Mutations in a minibinder designed against a phage head-tail joining protein

The surface covered by the binder lay on a phage head-tail joining protein from an unclassified Syntrophorhabdus, where the N-terminal loops and a short helix met a group of strands. All structures and binding effects described here were computed, and none of the binders was made or assayed.

Target sequence, possibly a single domain of the protein: MTIGAMNKRITIQHSTRIADGLGGWTISWADTGTVWAAIWPVSASEQVKAMGQTMTITHRIRIRHRGNIRASHRIKYGNRYFNIVAITNPNEANEYLDILAKEAA

Starting binder, a helical design of 81 residues: MSEKLKKLIERFSGLLRLMKFLKKNLKKEKHIEIVEDYEDAHNSIVAQAKSGKISADKFYTYMSKMEKFFLKEAKEILKEE

Structure prediction before any mutation:
């Protein structure tokens, strides 16, 4: 409902597969770009609601609307990493994106 | 709105004017998009301060950080244009 201050500089990363030399693959992360974002923890009620839909989320991250972000990306903020659970475009307005994310341990 | 916040918004009005100037005059779309991201971030911080959701001290801290990032990135953009 309320747009938070976009005061955090985050990096959006994409995964690539790199051959391991043994017939298999490892996952490597590379930077896609940096943007300003608002980040806040989800409330207890939001966590319970998400768990009822088999989603585990810890944070909501808001960025300016853009087309080159997918659930297969991850978000880096300093030494913190967030896996993307869902991306929404509130009211289909193309104003901003809300990213539901789980912080990696 | 407090007199302290009014002065702080004015302090950073030159930054917004530079963002708008670059947005209008840069040639490459990728560079324009970077400036637009900064302008949107600037406006979001102003809105939060005007609504009372962040203090004037936090407003100054956030805007000062953004100013430093923007000026550094703008220099790189201008080298590449």

Each mutant was compared with the parent sequence, meaning the best design up to that point. Mutations always refer to binder residues.

Ala41→Tyr altered the second helix of the starting binder, which had no reliably placed binding mode and so no assignable contacts. The mutation was favored by the calculation, and the mutant became the parent sequence. Tyr41 lay against target Ile3 and Trp36 and hydrogen-bonded to the backbone of target Met6. Its ring probably supplied an anchor between nonpolar groups that alanine was too short to reach.

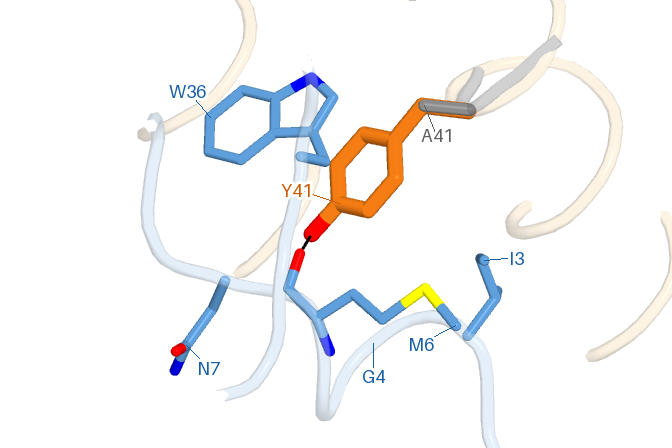
Ala41→Tyr near target Ile3, Met6 and Trp36, with the old side chain in gray, the new one in orange and target residues in blue. In every panel, a dashed line is a polar contact in that particular model; the discussion ignores those that don't recur across predictions.

Tyr38→Asp, one turn away, replaced a ring that rested on target Arg9 and Trp36 and hydrogen-bonded to the arginine. Computed binding went down sharply, and the binder could no longer be placed with confidence. In this parent sequence, a small carboxylate apparently could not make up for the lost aromatic packing.

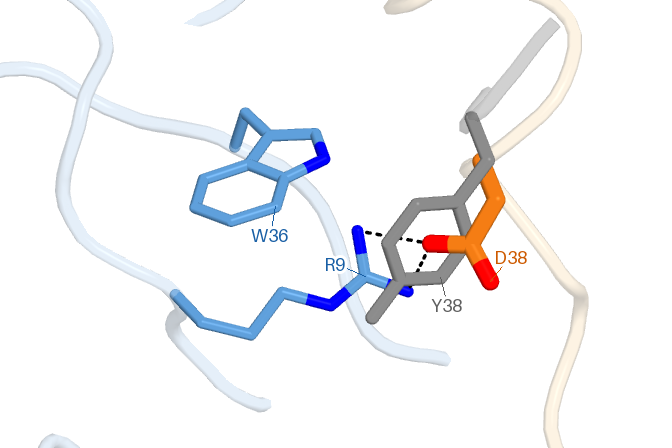
Tyr38→Asp beside target Arg9 and Trp36.

Tyr41→Asp removed the ring that contacted target Ile3, Trp36 and the Met6 backbone. This was predicted to destabilize the complex greatly, leaving no dependable binding mode. A short, charged side chain was probably ill suited to such nonpolar surroundings.

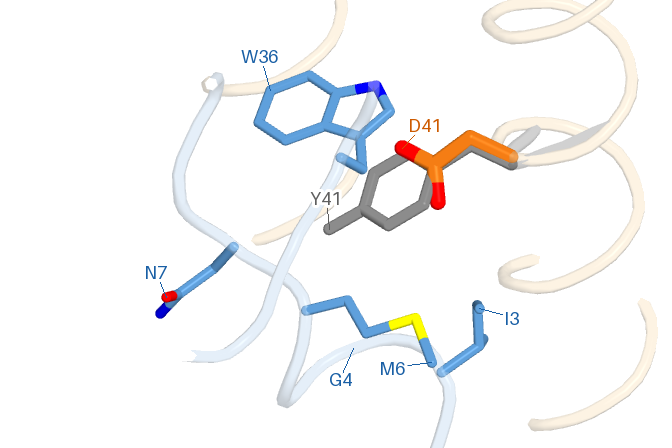
Tyr41→Asp near target Ile3, Met6 and Trp36.

Tyr41→Phe was combined with Phe69→Trp, in the third helix, where the phenylalanine leaned on target Arg9 and Trp36. The calculation strongly disfavored the pair, and the binder's position became uncertain. Losing the hydroxyl that could bond to the target Met6 backbone, crowding by the larger ring at position 69, or both might have been responsible.

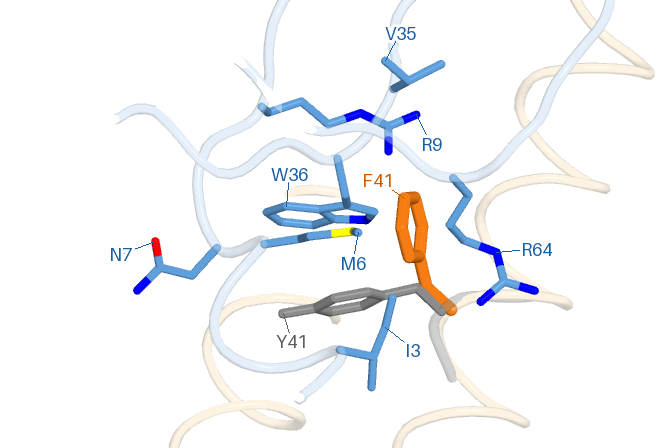
Tyr41→Phe with target Ile3, Met6, Trp36 and neighboring residues.

Ser44→Glu changed a second-helix residue that touched target Ile3 and hydrogen-bonded to target Arg64. The modelled interface improved, and the mutation was carried forward. Glu44 stayed against Ile3 and formed a salt bridge with Arg64, suggesting a benefit from complementary charge. Binder Lys53 also gained contact with target Thr2 and a hydrogen bond to the Met1 backbone, while binder Tyr62 reached target Ile3.

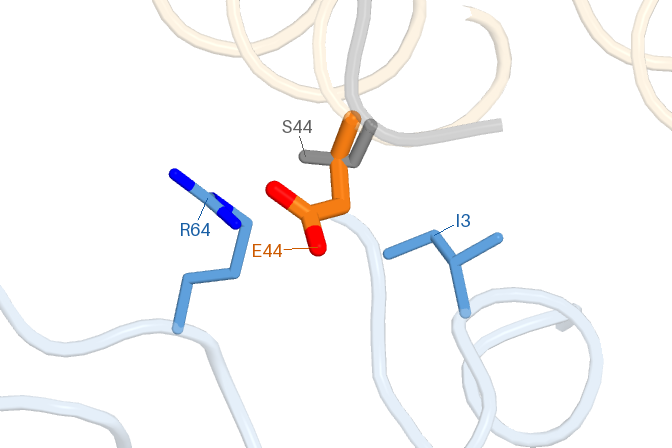
Ser44→Glu beside target Ile3 and Arg64.

Lys65→Glu reversed the charge of a third-helix residue that hydrogen-bonded to the backbone of target Asn7. The mutation was expected to reduce affinity substantially. Glu65 made no persistent contact with the target, and binder Ile34 lost its contact with target Gly33. A likely reason was that a carboxylate, unlike lysine, cannot donate a hydrogen bond to a backbone carbonyl.

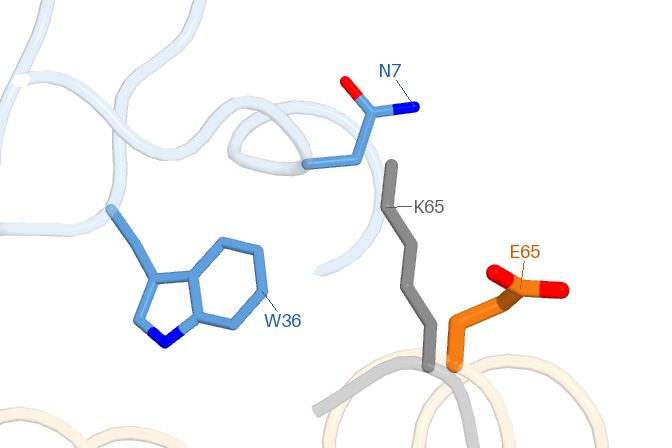
Lys65→Glu near target Asn7 and Trp36.

Tyr38→Asp was next paired with Lys65→His, replacing both the ring on target Arg9 and Trp36 and the lysine bonded to the target Asn7 backbone. Computed binding went up, and the double mutant became the parent sequence. Asp38 formed a salt bridge with Arg9 and a hydrogen bond to Trp36, while His65 preserved the backbone bond and packed against Asn7 and Trp36. The backbone of binder Ile34 gained a hydrogen bond to Arg9, and binder Asp37 paired with target Arg64. Binder Ile34, Tyr62 and Glu73 lost contacts with target Gly33, Ile3 and Thr34, respectively.

The histidine ring may have replaced packing once supplied by Tyr38, which would fit the earlier poor result for Asp38 alone. However, Glu44 had also been added since then, and His65 was never examined separately, so neither mutation could be given the credit.

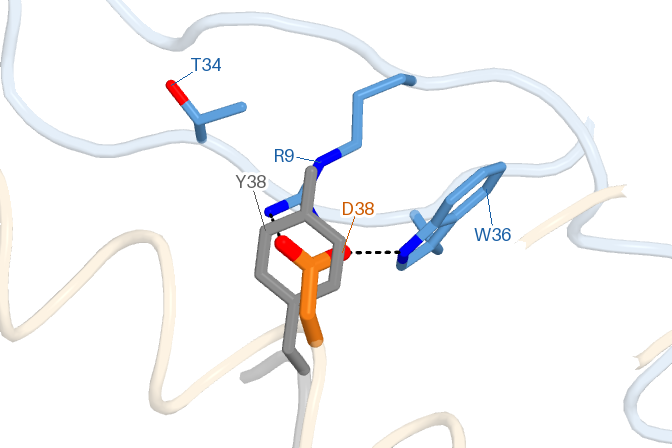
Tyr38→Asp among target Arg9, Thr34 and Trp36.

Ile45→Val shortened a second-helix side chain that lay against target Ile3. The modelled interface deteriorated severely, and no well-defined binding mode remained. Although only a methylene group was removed, close nonpolar packing at Ile3 seemed to require the longer residue.

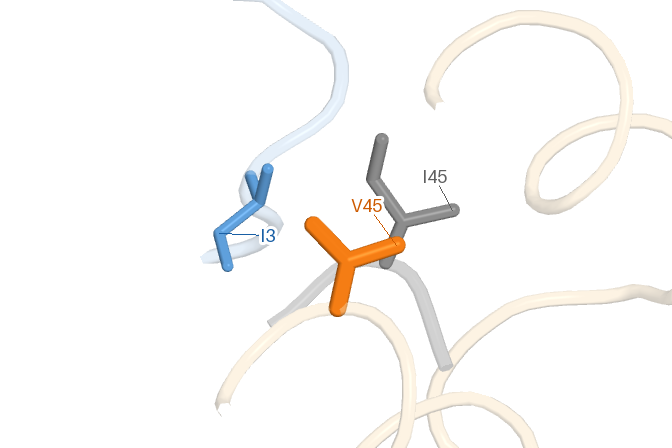
Ile45→Val next to target Ile3.

Glu44→Lys reversed the charge of a residue that, in this parent sequence, contacted only target Ile3. The mutant was heavily disfavored by the calculation. Lys44 still touched Ile3 but brought a positive charge close to target Arg64, and repulsion probably drove the accompanying shift of the binder. Binder Asp40 picked up a salt bridge with Arg64, but binder Ile34 and Asp37 lost their bonds to target Arg9, and Asp37 also released the target Trp36 backbone.

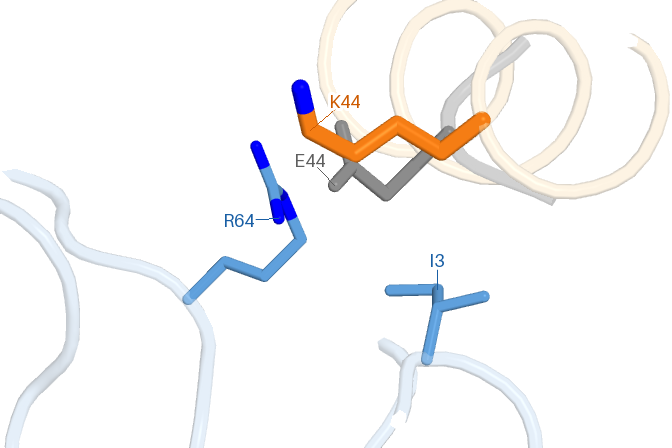
Glu44→Lys beside target Ile3 and Arg64.

Asp38→Gly and Tyr41→Ile were introduced together. The aspartate had bonded to target Arg9 and Trp36, and the tyrosine had spanned target Ile3, Met6 and Trp36 while bonding to the Met6 backbone. Computed binding fell steeply, with the binder left unplaced. Neither replacement could form side-chain hydrogen bonds, and glycine tends to weaken helices, but the separate effects were not resolved.

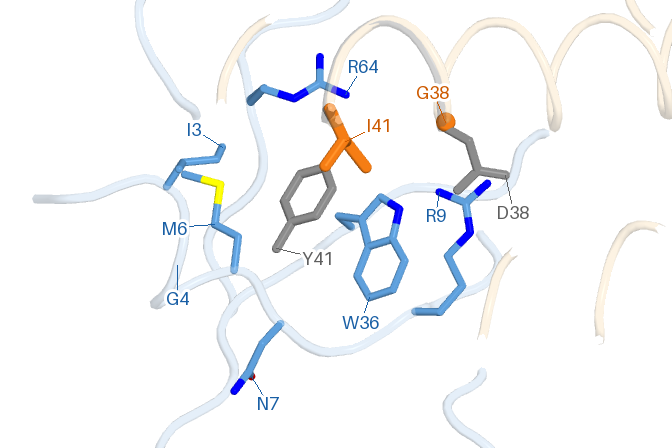
Asp38→Gly and Tyr41→Ile with target Ile3, Met6, Arg9 and Trp36.

Glu33→Asp shortened a second-helix residue that only grazed target Thr32. A large reduction in affinity was predicted, and the binding mode became indeterminate. So marginal a contact did not explain the result, although aspartate's lower helix propensity might have contributed.

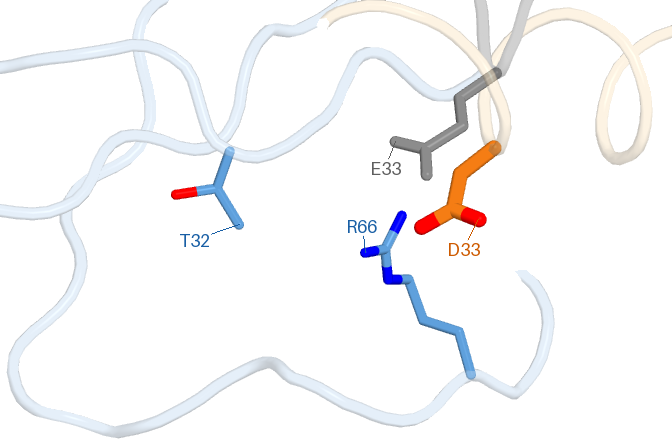
Glu33→Asp near target Thr32 and Arg66.

Asp37→Ser and Glu44→Gln neutralized two acids on the second helix. Asp37 had formed salt bridges with target Arg9 and Arg64, touched target Val35 and bonded to the target Trp36 backbone, while Glu44 rested on target Ile3. The pair was predicted to be highly destabilizing to the complex, which lost its defined arrangement. Removing negative charge opposite the arginines was a plausible cause, though it could not be assigned to either mutation alone.

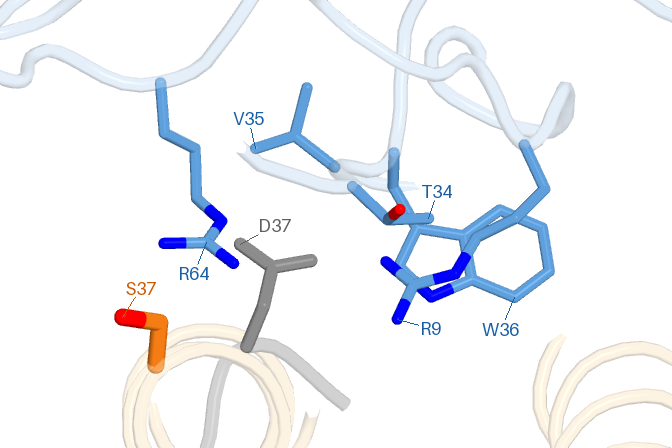
Asp37→Ser with target Arg9, Val35, Trp36 and Arg64.

Tyr41→Ala restored the starting residue in place of the ring lying across target Ile3, Met6 and Trp36. Computed binding dropped markedly, and the binder again lacked a reliable position. The other accepted mutations evidently could not substitute for the tyrosine's packing and its bond to the target backbone.

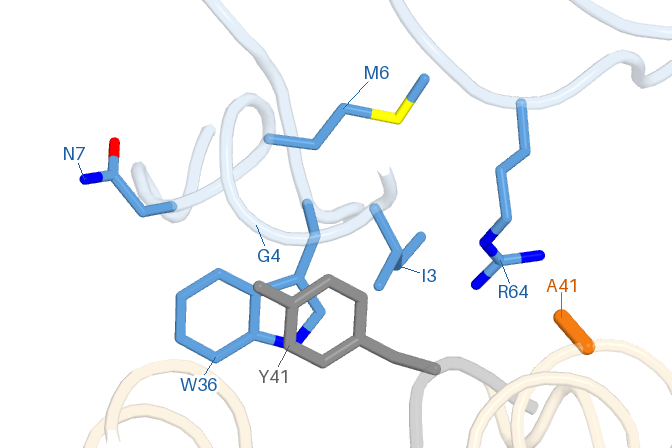
Tyr41→Ala near target Ile3, Met6 and Trp36.

Ile34→Trp enlarged a second-helix residue that hydrogen-bonded to target Arg9 through its own backbone. The calculation disfavored it by a wide margin and gave no trustworthy binding mode. Tryptophan offered the same backbone, so its bulk may have prevented the helix from approaching the target closely.

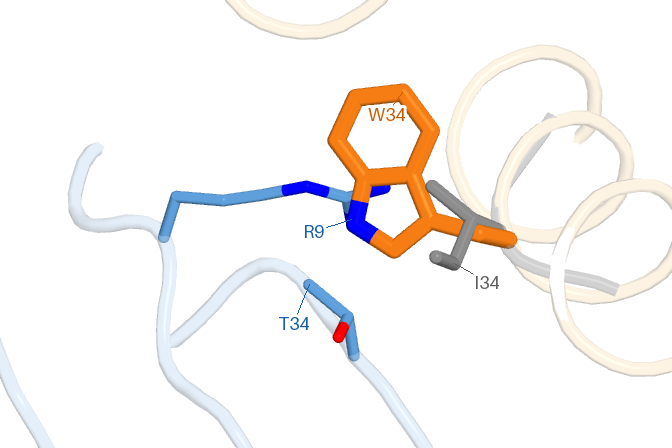
Ile34→Trp beside target Arg9 and Thr34.

Phe69→Leu replaced the third-helix ring that contacted target Arg9 and Trp36. This mutation was expected to enhance affinity and was kept in the parent sequence. Leu69 touched only Trp36, binder His65 no longer packed against that residue, and binder Asp37 lost its bond to the Trp36 backbone. These losses did not explain the gain, but the smaller side chain may have left Arg9 more room among its acidic partners.

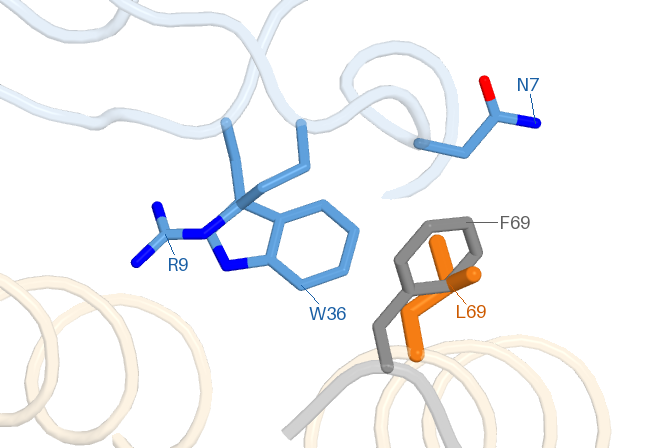
Phe69→Leu near target Asn7, Arg9 and Trp36.

Asp37→Ala removed the carboxylate bridging target Arg9 and Arg64, at a position that also touched target Val35 and bonded to Arg64 through its backbone. The modelled interface deteriorated drastically, and the binder's placement was no longer credible. This single mutation indicated that the aspartate mattered in its own right, probably by compensating both positive charges.

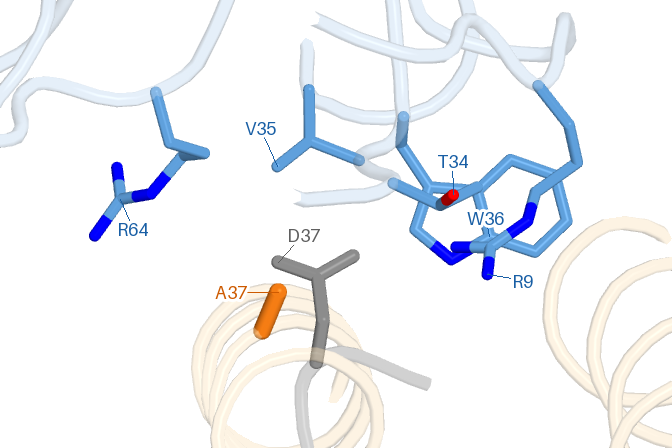
Asp37→Ala with target Arg9, Val35 and Arg64.

Glu73→Asp shortened a third-helix acid that formed a salt bridge with target Arg9. Computed binding went down considerably. Asp73 nevertheless kept the salt bridge, and binder Asp37 regained its bond to the target Trp36 backbone, so the contacts did not account for the decline. Poorer bridge geometry or a less stable helix were possibilities.

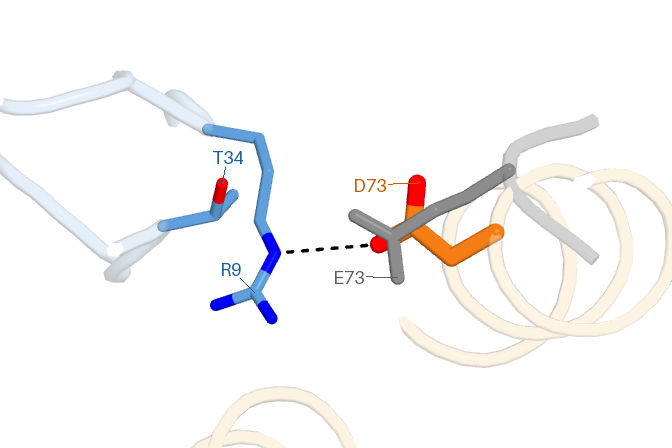
Glu73→Asp beside target Arg9 and Thr34.

Glu73→Leu put a nonpolar residue in place of the same partner of target Arg9. The complex was predicted to be much less stable, with no settled binding mode. Leucine suits helices but cannot pair with arginine, so this position appeared to need both the charge and the reach of glutamate.

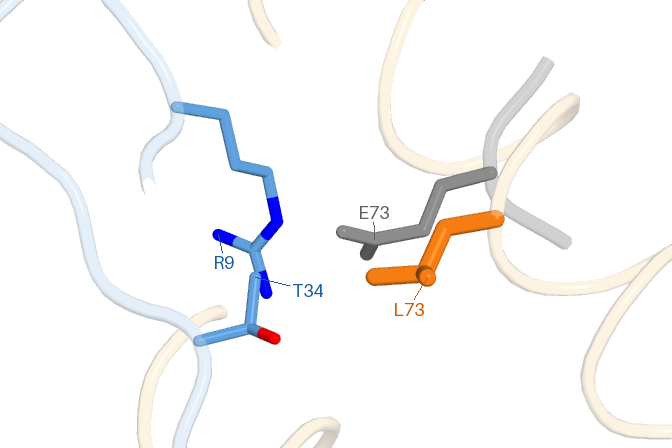
Glu73→Leu beside target Arg9 and Thr34.

Asp37→Glu lengthened the acid that touched target Val35 and bridged target Arg9 and Arg64. The mutation was expected to reduce affinity greatly. Glu37 retained Arg9 and Val35 but lost Arg64, while binder Tyr41 stopped packing against target Met6 and binder Gln48 left target Thr2. The extra methylene probably moved the carboxylate out of the position from which it could serve both arginines.

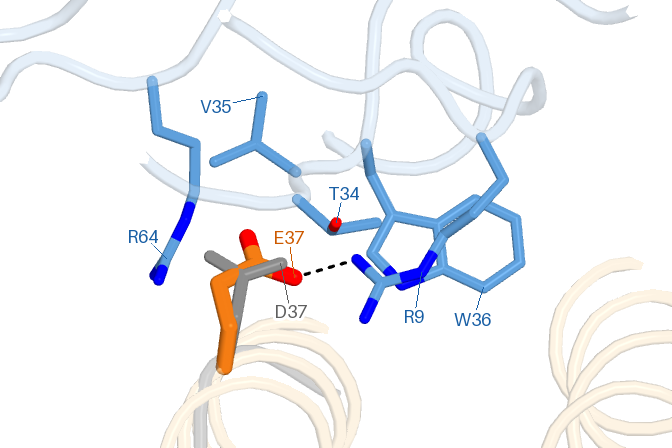
Asp37→Glu with target Arg9, Val35 and Arg64.

The best design overall was the Phe69→Leu mutant, which also carried Tyr38→Asp, Ala41→Tyr, Ser44→Glu and Lys65→His. The calculation favored it far above the starting binder and placed it on the target with confidence.

Final binder sequence: MSEKLKKLIERFSGLLRLMKFLKKNLKKEKHIEIVEDDEDYHNEIVAQAKSGKISADKFYTYMSHMEKLFLKEAKEILKEE

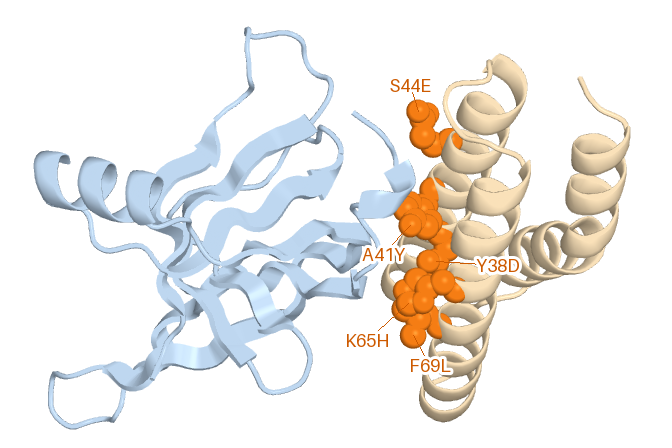
The final complex, with the target in pale blue, the binder in pale orange and side chains that differ from the start as orange spheres.

For this target, the predictions favored a nonpolar anchor flanked by precisely placed acids. Binder Tyr41 covered target Ile3, Met6 and Trp36 and bonded to the Met6 backbone. Binder Ile45 and Gln48 added packing at Ile3, and Met66 and the moderately sized Leu69 lay against Trp36. Binder Gln48, Lys53, Ile54 and Tyr62 lined the target's N-terminal residues, although these positions were not varied. The preferred acids were aspartate at binder position 37, between target Arg9 and Arg64, glutamate at 73, facing Arg9, and glutamate at 44, near Arg64. Aspartate at 38 was favored only in the company of Glu44 and His65, and position 65 appeared to need a hydrogen-bond donor for the target Asn7 backbone.

The predictions argued against replacing binder Tyr41, trimming Ile45, adding tryptophan's bulk at 34, or placing a positive charge at 44 or a negative one at 65. They also disfavored removing the acid at 37 or 73, and even exchanging aspartate and glutamate at 33, 37 or 73, which suggested that side-chain length mattered as well as charge.